# Antibody Fv variants against a nucleotidyltransferase domain protein

The target was a nucleotidyltransferase domain protein from Tepidimonas.

Target sequence: MLGAVLRYEVESMDRDDILDTLRRQRALLAERFGVRAIALFGSQARGDATPSSDIDLLVELDPAHRTLRNYFQLRDHLQQALGSPVDMSTPDALKPAIRHRVQSEAIYA

Starting Fv, with its heavy chain (HC) and light chain (LC) each numbered sequentially: VH: QVQLVQSGAEVKKPGASVKVSCKASGYTFTDGYIHWVRQAPGQGLEWMGYINPKSGKAKYNEKFKGKATMTSDTSASTAYMELSSLRSDDTAVYYCARHSGSDYPGLAYWGQGTTVTVSS VL: DIVMTQSPSTLSASVGDRVTITCKASQSIGLLLAWYQQKPGKAPKLLISDADYLQSGVPSRFSGSGSGTEFTLTISSLQPDDFATYFCQQDSFNRETFGQGTKLEIK

Modelled complex:
Amino acid sequence: MLGAVLRYEVESMDRDDILDTLRRQRALLAERFGVRAIALFGSQARGDATPSSDIDLLVELDPAHRTLRNYFQLRDHLQQALGSPVDMSTPDALKPAIRHRVQSEAIYA
Amino acid sequence: QVQLVQSGAEVKKPGASVKVSCKASGYTFTDGYIHWVRQAPGQGLEWMGYINPKSGKAKYNEKFKGKATMTSDTSASTAYMELSSLRSDDTAVYYCARHSGSDYPGLAYWGQGTTVTVSS
Amino acid sequence: DIVMTQSPSTLSASVGDRVTITCKASQSIGLLLAWYQQKPGKAPKLLISDADYLQSGVPSRFSGSGSGTEFTLTISSLQPDDFATYFCQQDSFNRETFGQGTKLEIK
């Protein structure tokens, strides 16, 4: 824990790092997980994230990949690639109260 | 199309510094991170870190903190890596490399390498 | 840090042989593994990304497999051009870690 904390504190991903990682993987995400679009939102997108912050991602999947198995495989993949916990949402799953805020701050990869 | 062209070989004495350049072409320089990888004679590949040209922020392998400084000049589409307080065990080939853009992960584009020789 | 261990360190083989090189990660890296070929005096060349995705222009005799902690690179029928050093590399979490390399020599 301590070593991991020091590593994250010194070399944690910023917004640009997260977006770079997602953009480099667009073909893989589309082909293996059915991702049509992916965006960063929340504290990472606003630039006010802390080292303990989750990475909030908005993900649009093609219909054939809208399964729980694929959802968790994709999340696990993204967590491994980004080195941080990922909280994935789909546009339809956004609570109405936050939908406009999320859509206004989202940065698509 | 994407090319990374590095500066030429350097011969240095212990205690000196060296600055290796990596000129990028064939893409928008700020769209891709530049990674640095070293290879000592007869040894494997060792990741040193990267520079984000858009922000100017670098991240280093802990082993090279204090030894290496990575910078970039966006107007020249060039990344640099400077090694300070050179020792004989800094003798190596130093590569710059870049991930593919929207393709699959992996360091797809490599410079030709810069040999740095440190000898008395 | 994630340690990548290749085996064997050196492999002697003849033209036409099927060869297999193994790479083990000290912890799971999912599919985030690449394979490189390097010839003397040259930069590494990316062969395979994401454990099994063959790069454009790489001969189909090269293949990769594996997930999690164990990965293999296979050359189905070794050609003279294939004698080189091979490296695996993990690309998970903002860090690139290479294996120590496998030198493939002509027998």
């Amino acid at each position: 824990m301590l070593g991991a904390v020091l590593r994250y504190e010194v070399e944690s991903m910023d917004r640009d790092d997260i977006l770079d990682t997602l953009r480099r993987q667009r073909a893989l995400l589309a082909e293996r997980f059915g991702v049509r679009a992916i965006a960063l939102f929340g504290s990472q997108a606003r630039g006010d994230a802390t080292p303990s912050s989750d990475i909030d991602l908005l993900v649009e999947l093609d219909p054939a990949h809208r399964t729980l198995r694929n959802y968790f495989q994709l999340r696990d993949h993204l967590q491994q690639a980004l080195g941080s916990p990922v909280d994935m949402s789909t546009p339809d799953a956004l609570k109405p109260a936050i939908r406009h805020r999320v859509q206004s701050e989202a940065i698509y990869a | 199309q994407v090319q990374l062209v590095q500066s030429g070989a350097e011969v240095k004495k212990p205690g000196a510094s060296v600055k290796v350049s990596c000129k990028a072409s064939g893409y928008t320089f700020t769209d891709g991170y530049i990674h640095w990888v070293r290879q000592a004679p007869g040894q494997g590949l060792e990741w040193m870190g990267y520079i984000n040209p858009k922000s100017g922020k670098a991240k280093y392998n802990e082993k090279f903190k204090g030894k290496a400084t990575m910078t970039s000049d966006t107007s020249a589409s060039t990344a640099y890596m400077e090694l300070s307080s050179l020792r004989s065990d800094d003798t190596a080939v130093y590569y710059c490399a870049r991930h593919s853009g929207s393709d699959y992960p992996g360091l797809a584009y490599w410079g030709q390498g810069t040999t740095v020789t440190v000898s008395s | 840090d994630i340690v990548m261990t290749q085996s064997p360190s050196t492999l002697s083989a003849s033209v036409g042989d099927r060869v297999t090189i193994t790479c083990k990660a000290s912890q799971s890296i999912g599919l985030l593994l690449a394979w490189y070929q390097q010839k003397p005096g040259k930069a590494p060349k990316l062969l395979i990304s994401d454990a099994d995705y063959l790069q454009s222009g790489v001969p189909s005799r090269f293949s990769g497999s594996g997930s999690g902690t164990e990965f293999t690179l296979t050359i189905s029928s070794l050609q003279p051009d294939d004698f080189a050093t091979y490296f695996c590399q993990q690309d998970s979490f903002n860090r690139e870690t290479f294996g120590q390399g496998t030198k493939l020599e002509i027998k």

All structures and binding effects described here came from computational prediction, and none was measured in a laboratory.

## 1. HC Ala58Thr/LC Phe93Leu

HC Ala58Thr/LC Phe93Leu gave a large predicted loss against the starting design. HC Ala58 had no stable target contact, whereas LC Phe93 had formed a backbone hydrogen bond with target Ala81 and rested against Gly83. The mutant could not be placed reliably on the target, and neither mutation could be blamed individually.

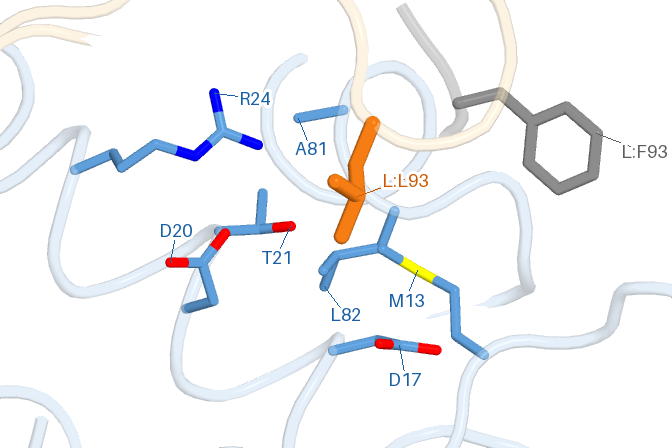
LC Phe93Leu overlaid on the earlier pose, with the old side chain gray, the new one orange, and target residues including Met13, Thr21, Arg24 and Ala81 blue. These views use one predicted model apiece and draw its polar contacts as dashes; the text goes by what most predictions agree on, which may be fewer bonds.

## 2. HC Tyr104Phe

With HC Tyr104Phe, predicted affinity was essentially unchanged, and the starting design was retained. The ring still lay against target Ala27, but removing the hydroxyl removed the hydrogen bond to Glu31. That bond apparently contributed little in this version of the loop.

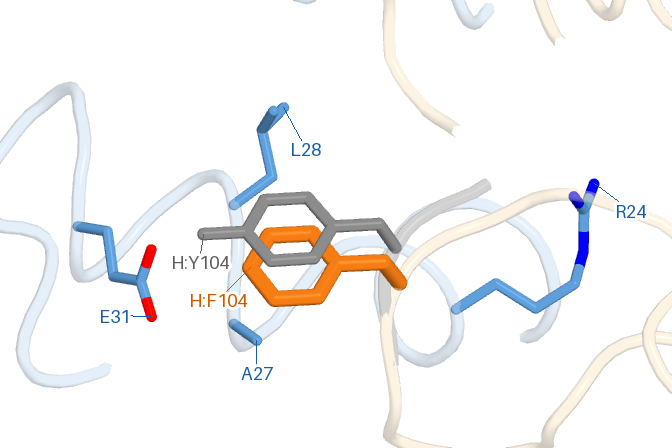
HC Tyr104Phe beside target Arg24, Ala27, Leu28 and Glu31.

## 3. HC Asp31Leu/HC Asn52Ser

The predicted effect of HC Asp31Leu/HC Asn52Ser was strongly negative. HC Asp31 had made no persistent contact, and HC Asn52 had only grazed target Asp16. The mutant had no dependable pose, and these sparse contacts explained neither the loss nor which mutation caused it.

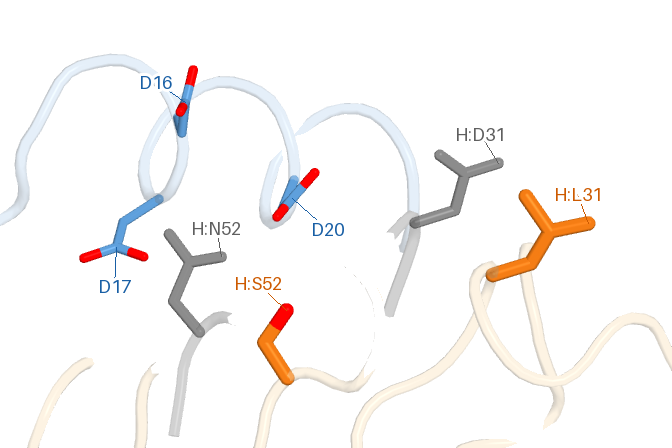
HC Asp31Leu/HC Asn52Ser with target Asp16, Asp17 and Asp20.

## 4. HC Asp103Gly

HC Asp103Gly brought a predicted gain and was carried forward. The aspartate in CDR-H3 had only brushed target Arg24 and Ala27. Glycine formed backbone-to-backbone hydrogen bonds with target Ala27 and Leu28, and neighbouring HC Tyr104 gained one with target Arg24. Lacking a side chain, glycine can adopt conformations unfavorable to other residues, which probably let the loop settle closer to the target helix.

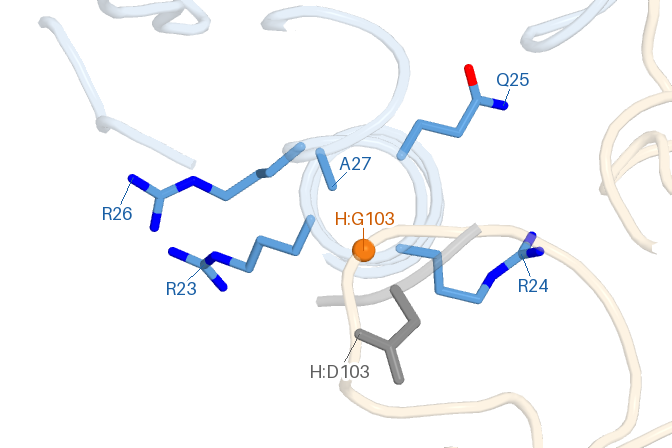
HC Asp103Gly beside the target stretch from Arg23 to Ala27.

## 5. LC Asn94Ser

Predicted affinity was far lower for LC Asn94Ser than for the best design so far. The asparagine in CDR-L3 had packed against target Met13, and the serine mutant yielded no convincing complex. Serine may have been too short to maintain that packing.

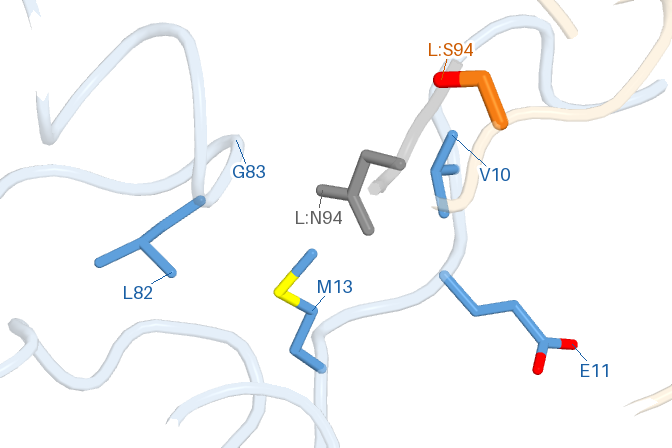
LC Asn94Ser near target Val10, Glu11, Met13 and Gly83.

## 6. HC Ser102Ala

HC Ser102Ala made little difference to predicted binding and was not kept. Serine and alanine both only skimmed target Ala27, suggesting that the hydroxyl did little at the interface. A hydrogen bond appeared between the LC Ser28 backbone and target Gln80, without evident benefit.

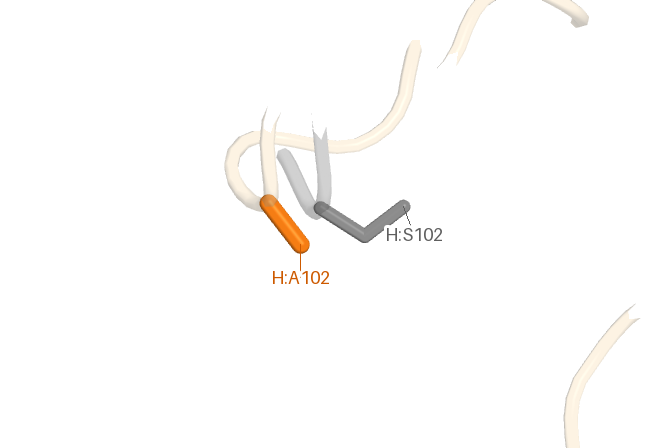
HC Ser102Ala, with no target residue near enough to be drawn.

## 7. LC Gly30His

A large predicted loss followed LC Gly30His. The glycine backbone in CDR-L1 had hydrogen-bonded to target Gln80, while the mutant's position on the target was uncertain. A bulky imidazole may not have fitted where the loop ran so close to the helix.

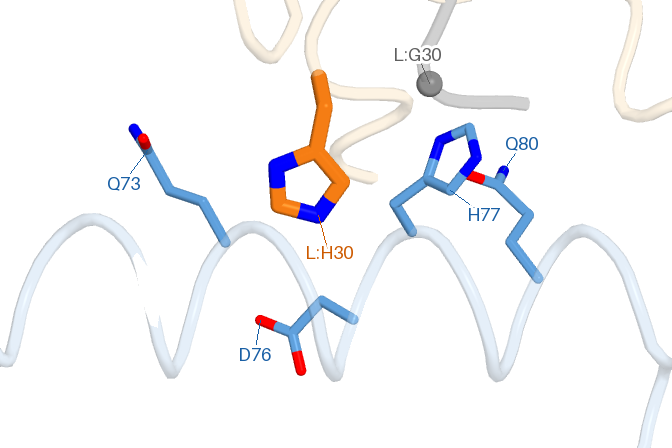
LC Gly30His with target Gln73, Asp76, His77 and Gln80.

## 8. LC Leu32Trp

For LC Leu32Trp, the predicted effect was negative. Leucine had sat against target His77, Gln80 and Ala81. Tryptophan kept Gln80 and Ala81 and reached Thr21 and Gln25, but gave up His77. The larger ring spread across more of the target yet seemed to match its shape less well, and leucine stayed.

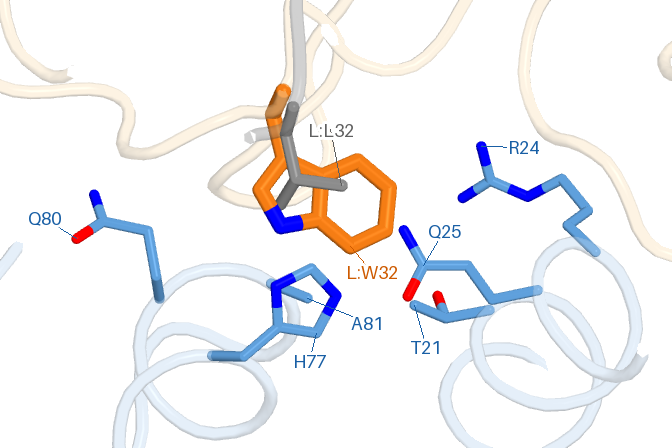
LC Leu32Trp among target Thr21, Gln25, His77, Gln80 and Ala81.

## 9. HC Pro105Asn

Predicted affinity was far higher with HC Pro105Asn, which joined HC Asp103Gly in the best design so far. Proline had packed against target Leu28, whereas asparagine made only glancing contact with Arg24, Gln25 and Leu28. HC Tyr104 also lost its hydrogen bond to target Glu31, and LC Leu31 its packing against target Arg32.

These contacts did not explain the gain. Proline restricts the backbone and lacks an amide hydrogen, so replacing it may have let CDR-H3 adopt a less strained shape.

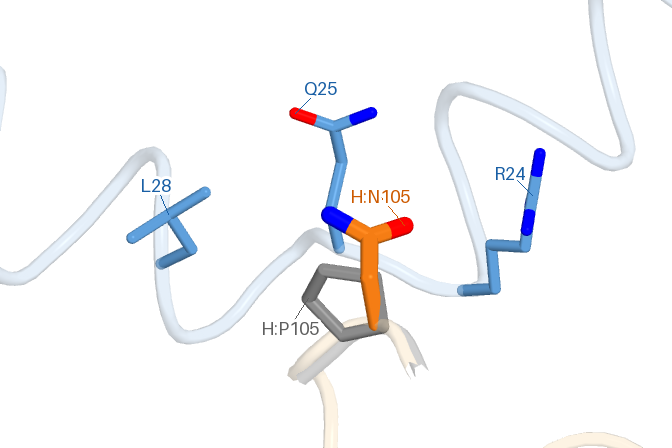
HC Pro105Asn beside target Arg24, Gln25 and Leu28.

## 10. HC Tyr104Phe

HC Tyr104Phe, now made between HC Gly103 and HC Asn105, produced a predicted loss. Phenylalanine preserved the backbone bond to target Arg24 and the packing against Ala27, but no longer engaged Leu28. New contacts from LC Phe93 to target Gln80 and from LC Asn94 to target Arg24 did not compensate.

The same mutation had been neutral in mutant 2, so its effect appeared to depend on the surrounding loop. The hydrogen bond to target Glu31 could not account for this, having already disappeared.

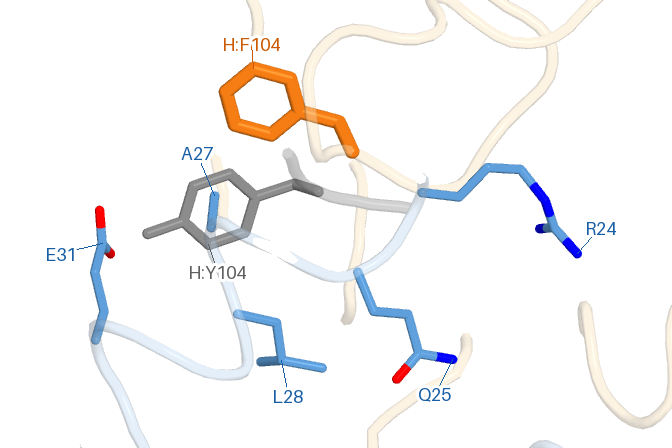
HC Tyr104Phe with target Arg24, Gln25, Ala27, Leu28 and Glu31.

## 11. LC Gly30Ser/LC Phe93Gly

The predicted effect of LC Gly30Ser/LC Phe93Gly was positive, and both mutations were carried forward. LC Gly30 had by then only grazed target Gln80, whereas serine hydrogen-bonded to His77 and packed against both residues. LC Gly93 gave up phenylalanine's contact with target Gly83 and lay loosely near Met13, Thr21, Arg24 and Ala81. Elsewhere, HC Asn105 gained a hydrogen bond to target Arg24, and LC Leu31 settled against target Arg32 and Phe33.

Serine plausibly offered a polar group small enough to fit, and removing the phenyl ring may have let the Fv reseat. Neither mutation was tested alone, so the credit could not be divided.

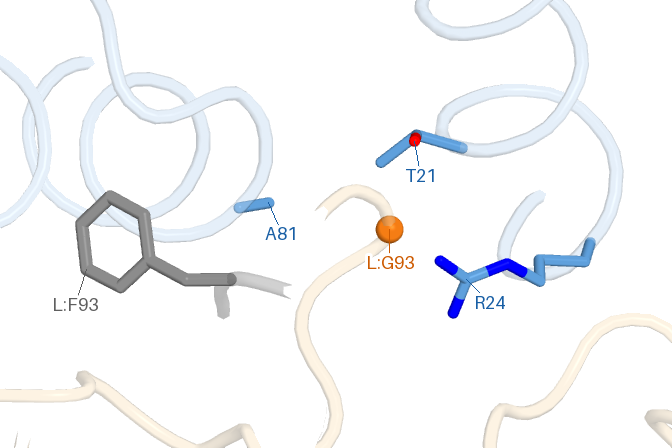
LC Phe93Gly, with the old binder overlaid on the new pose, near target Thr21, Arg24 and Ala81.

## 12. LC Leu31Phe/LC Asp91Asn

LC Leu31Phe/LC Asp91Asn left predicted affinity about level and was not adopted. Phenylalanine kept leucine's contacts with target Arg32 and Phe33 and added Leu28 and His77, while neutralizing LC Asp91 broke its salt bridge to target Arg24. Among other shifts, LC Ser28 and LC Ser30 gained hydrogen bonds to target Gln80, and HC Lys54 approached the like-charged target Arg23. Broader packing may have offset the lost charge pair, but each mutation could also have mattered little.

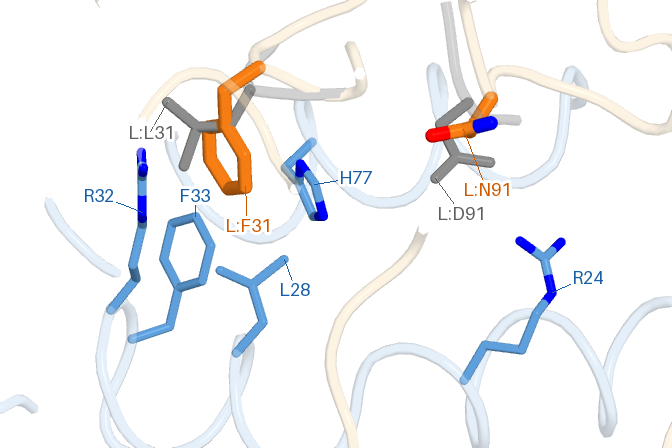
LC Leu31Phe/LC Asp91Asn with target Arg24, Leu28, Arg32, Phe33 and His77.

## 13. HC Ser55Thr

The predicted effect of HC Ser55Thr was neutral, and serine was retained. Both side chains made only marginal contact with target Asp16, so the added methyl seemed to find little to engage. HC Asn52 lost its hydrogen bond to that aspartate at no clear cost.

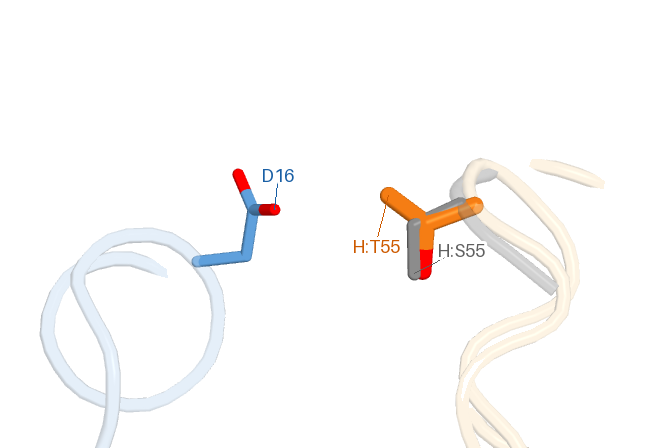
HC Ser55Thr beside target Asp16.

## 14. HC Tyr104Arg

HC Tyr104Arg gave no clear predicted gain or loss and was set aside. Arginine kept the backbone bond to target Arg24 and the packing against Ala27, trading contact with Leu28 for a salt bridge to Glu31. HC Gly103 lost backbone bonds to target Arg26 and Leu28, while CDR-L1 gained hydrogen bonds to target Gln80 and lost contact with Phe33. The new charge pair may simply have balanced what was given up.

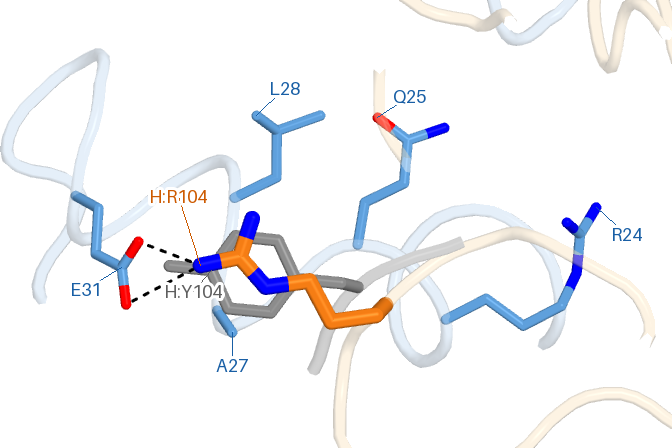
HC Tyr104Arg near target Arg24, Ala27, Leu28 and Glu31.

## 15. LC Asn94Pro

Predicted affinity held steady with LC Asn94Pro, which was not carried forward. Proline maintained the packing against target Met13 and added Glu11, while CDR-L1 gained hydrogen bonds to target Gln80. Alongside the serine in mutant 5, this suggested that covering target Met13 mattered more than having a side-chain amide.

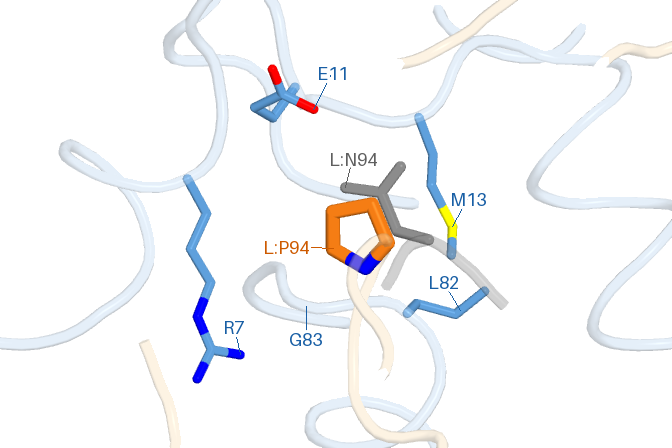
LC Asn94Pro with target Arg7, Glu11, Met13 and Gly83.

## 16. LC Gln27Phe

LC Gln27Phe had no appreciable predicted effect, so glutamine stayed. It had lightly touched target Gln80, whereas phenylalanine lay against target Tyr8. This aromatic contact at the edge of the site apparently added little.

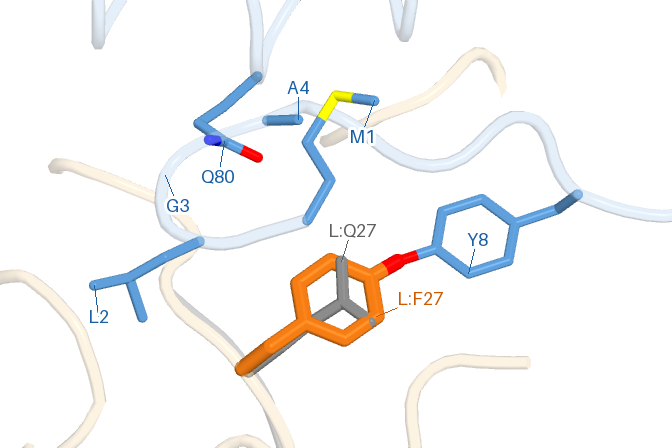
LC Gln27Phe near target Met1 to Ala4, Tyr8 and Gln80.

## 17. LC Leu31Asp

With LC Leu31Asp, predicted affinity was far lower. Leucine had packed against target Arg32 and Phe33, and no reliable pose emerged for the mutant. Although aspartate could in principle pair with arginine, it offers little nonpolar surface and is costly to bury. Given the phenylalanine tolerated in mutant 12, the position probably favored a hydrophobic side chain.

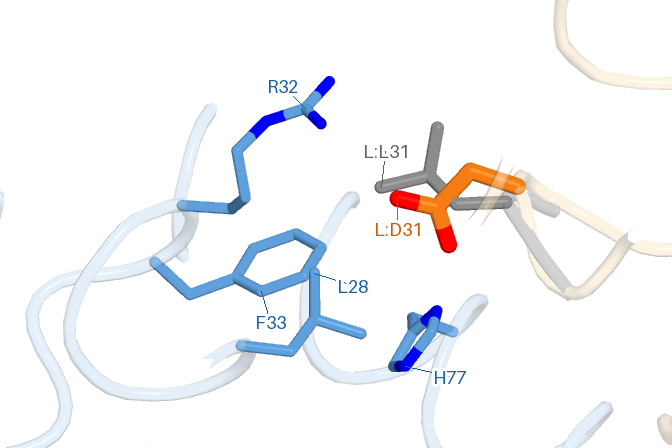
LC Leu31Asp overlaid on the earlier pose, with target Leu28, Arg32, Phe33 and His77.

## 18. LC Gly93Ala

LC Gly93Ala roughly matched the best design so far in predicted affinity and did not replace it. In place of glycine's faint contacts, alanine formed backbone hydrogen bonds with target Gln80 and Ala81. LC Ser92 also bonded to the target Gln80 backbone, and LC Asn94 to target Arg24. A methyl group appeared to fit, but the added bonds brought no predicted advantage.

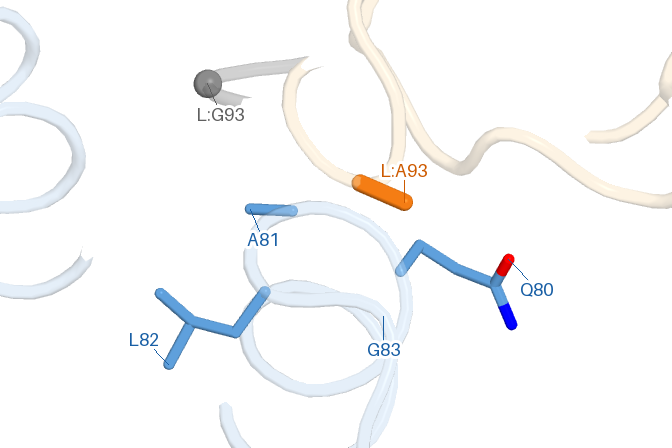
LC Gly93Ala, with the old binder overlaid on the new pose, beside target Gln80 to Gly83.

## The best design and what the target favors

Mutant 11 was the best overall, combining HC Asp103Gly/HC Pro105Asn/LC Gly30Ser/LC Phe93Gly. It showed a large predicted gain over the start, and its interface was modelled with confidence.

Final sequence: VH: QVQLVQSGAEVKKPGASVKVSCKASGYTFTDGYIHWVRQAPGQGLEWMGYINPKSGKAKYNEKFKGKATMTSDTSASTAYMELSSLRSDDTAVYYCARHSGSGYNGLAYWGQGTTVTVSS VL: DIVMTQSPSTLSASVGDRVTITCKASQSISLLLAWYQQKPGKAPKLLISDADYLQSGVPSRFSGSGSGTEFTLTISSLQPDDFATYFCQQDSGNRETFGQGTKLEIK

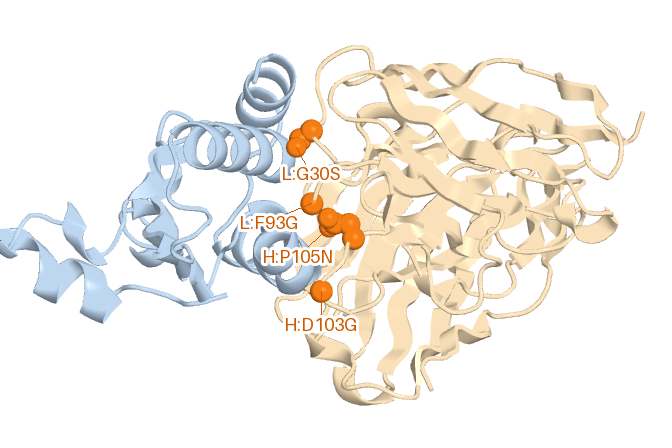
The whole final complex, with the target pale blue, the binder pale orange and the side chains that differ from the start as orange spheres.

The predictions favored a CDR-H3 whose backbone could bond to the target helix between Arg24 and Leu28, with glycine at HC 103 and asparagine rather than proline at HC 105. Between them, HC 104 accepted tyrosine or arginine better than phenylalanine. Target Arg24 was central, also meeting HC His99, HC Asn105 and the negatively charged LC Asp91.

On the light chain, the predictions favored a small residue at LC 30 near target His77 and Gln80, a hydrophobic one at LC 31 against target Arg32 and Phe33, and leucine at LC 32. Glycine or alanine suited LC 93, and asparagine or proline at LC 94 covered target Met13.

Other modelled contacts were never varied, so their preferences remained untested. HC Tyr33, HC Tyr50, HC Lys57 and HC Lys59 offered hydroxyls and positive charges to the acidic patch around target Asp14 and Asp17. LC Asp50 lay against target Leu28, and LC Asp52 paired with target Arg32.

The predictions disfavored histidine at LC 30, aspartate at LC 31, tryptophan at LC 32 and serine at LC 94, as well as the pairs HC Ala58Thr/LC Phe93Leu and HC Asp31Leu/HC Asn52Ser. Overall, they favored close backbone fit, compact side chains beside the helices and preserved hydrophobic packing over added bulk.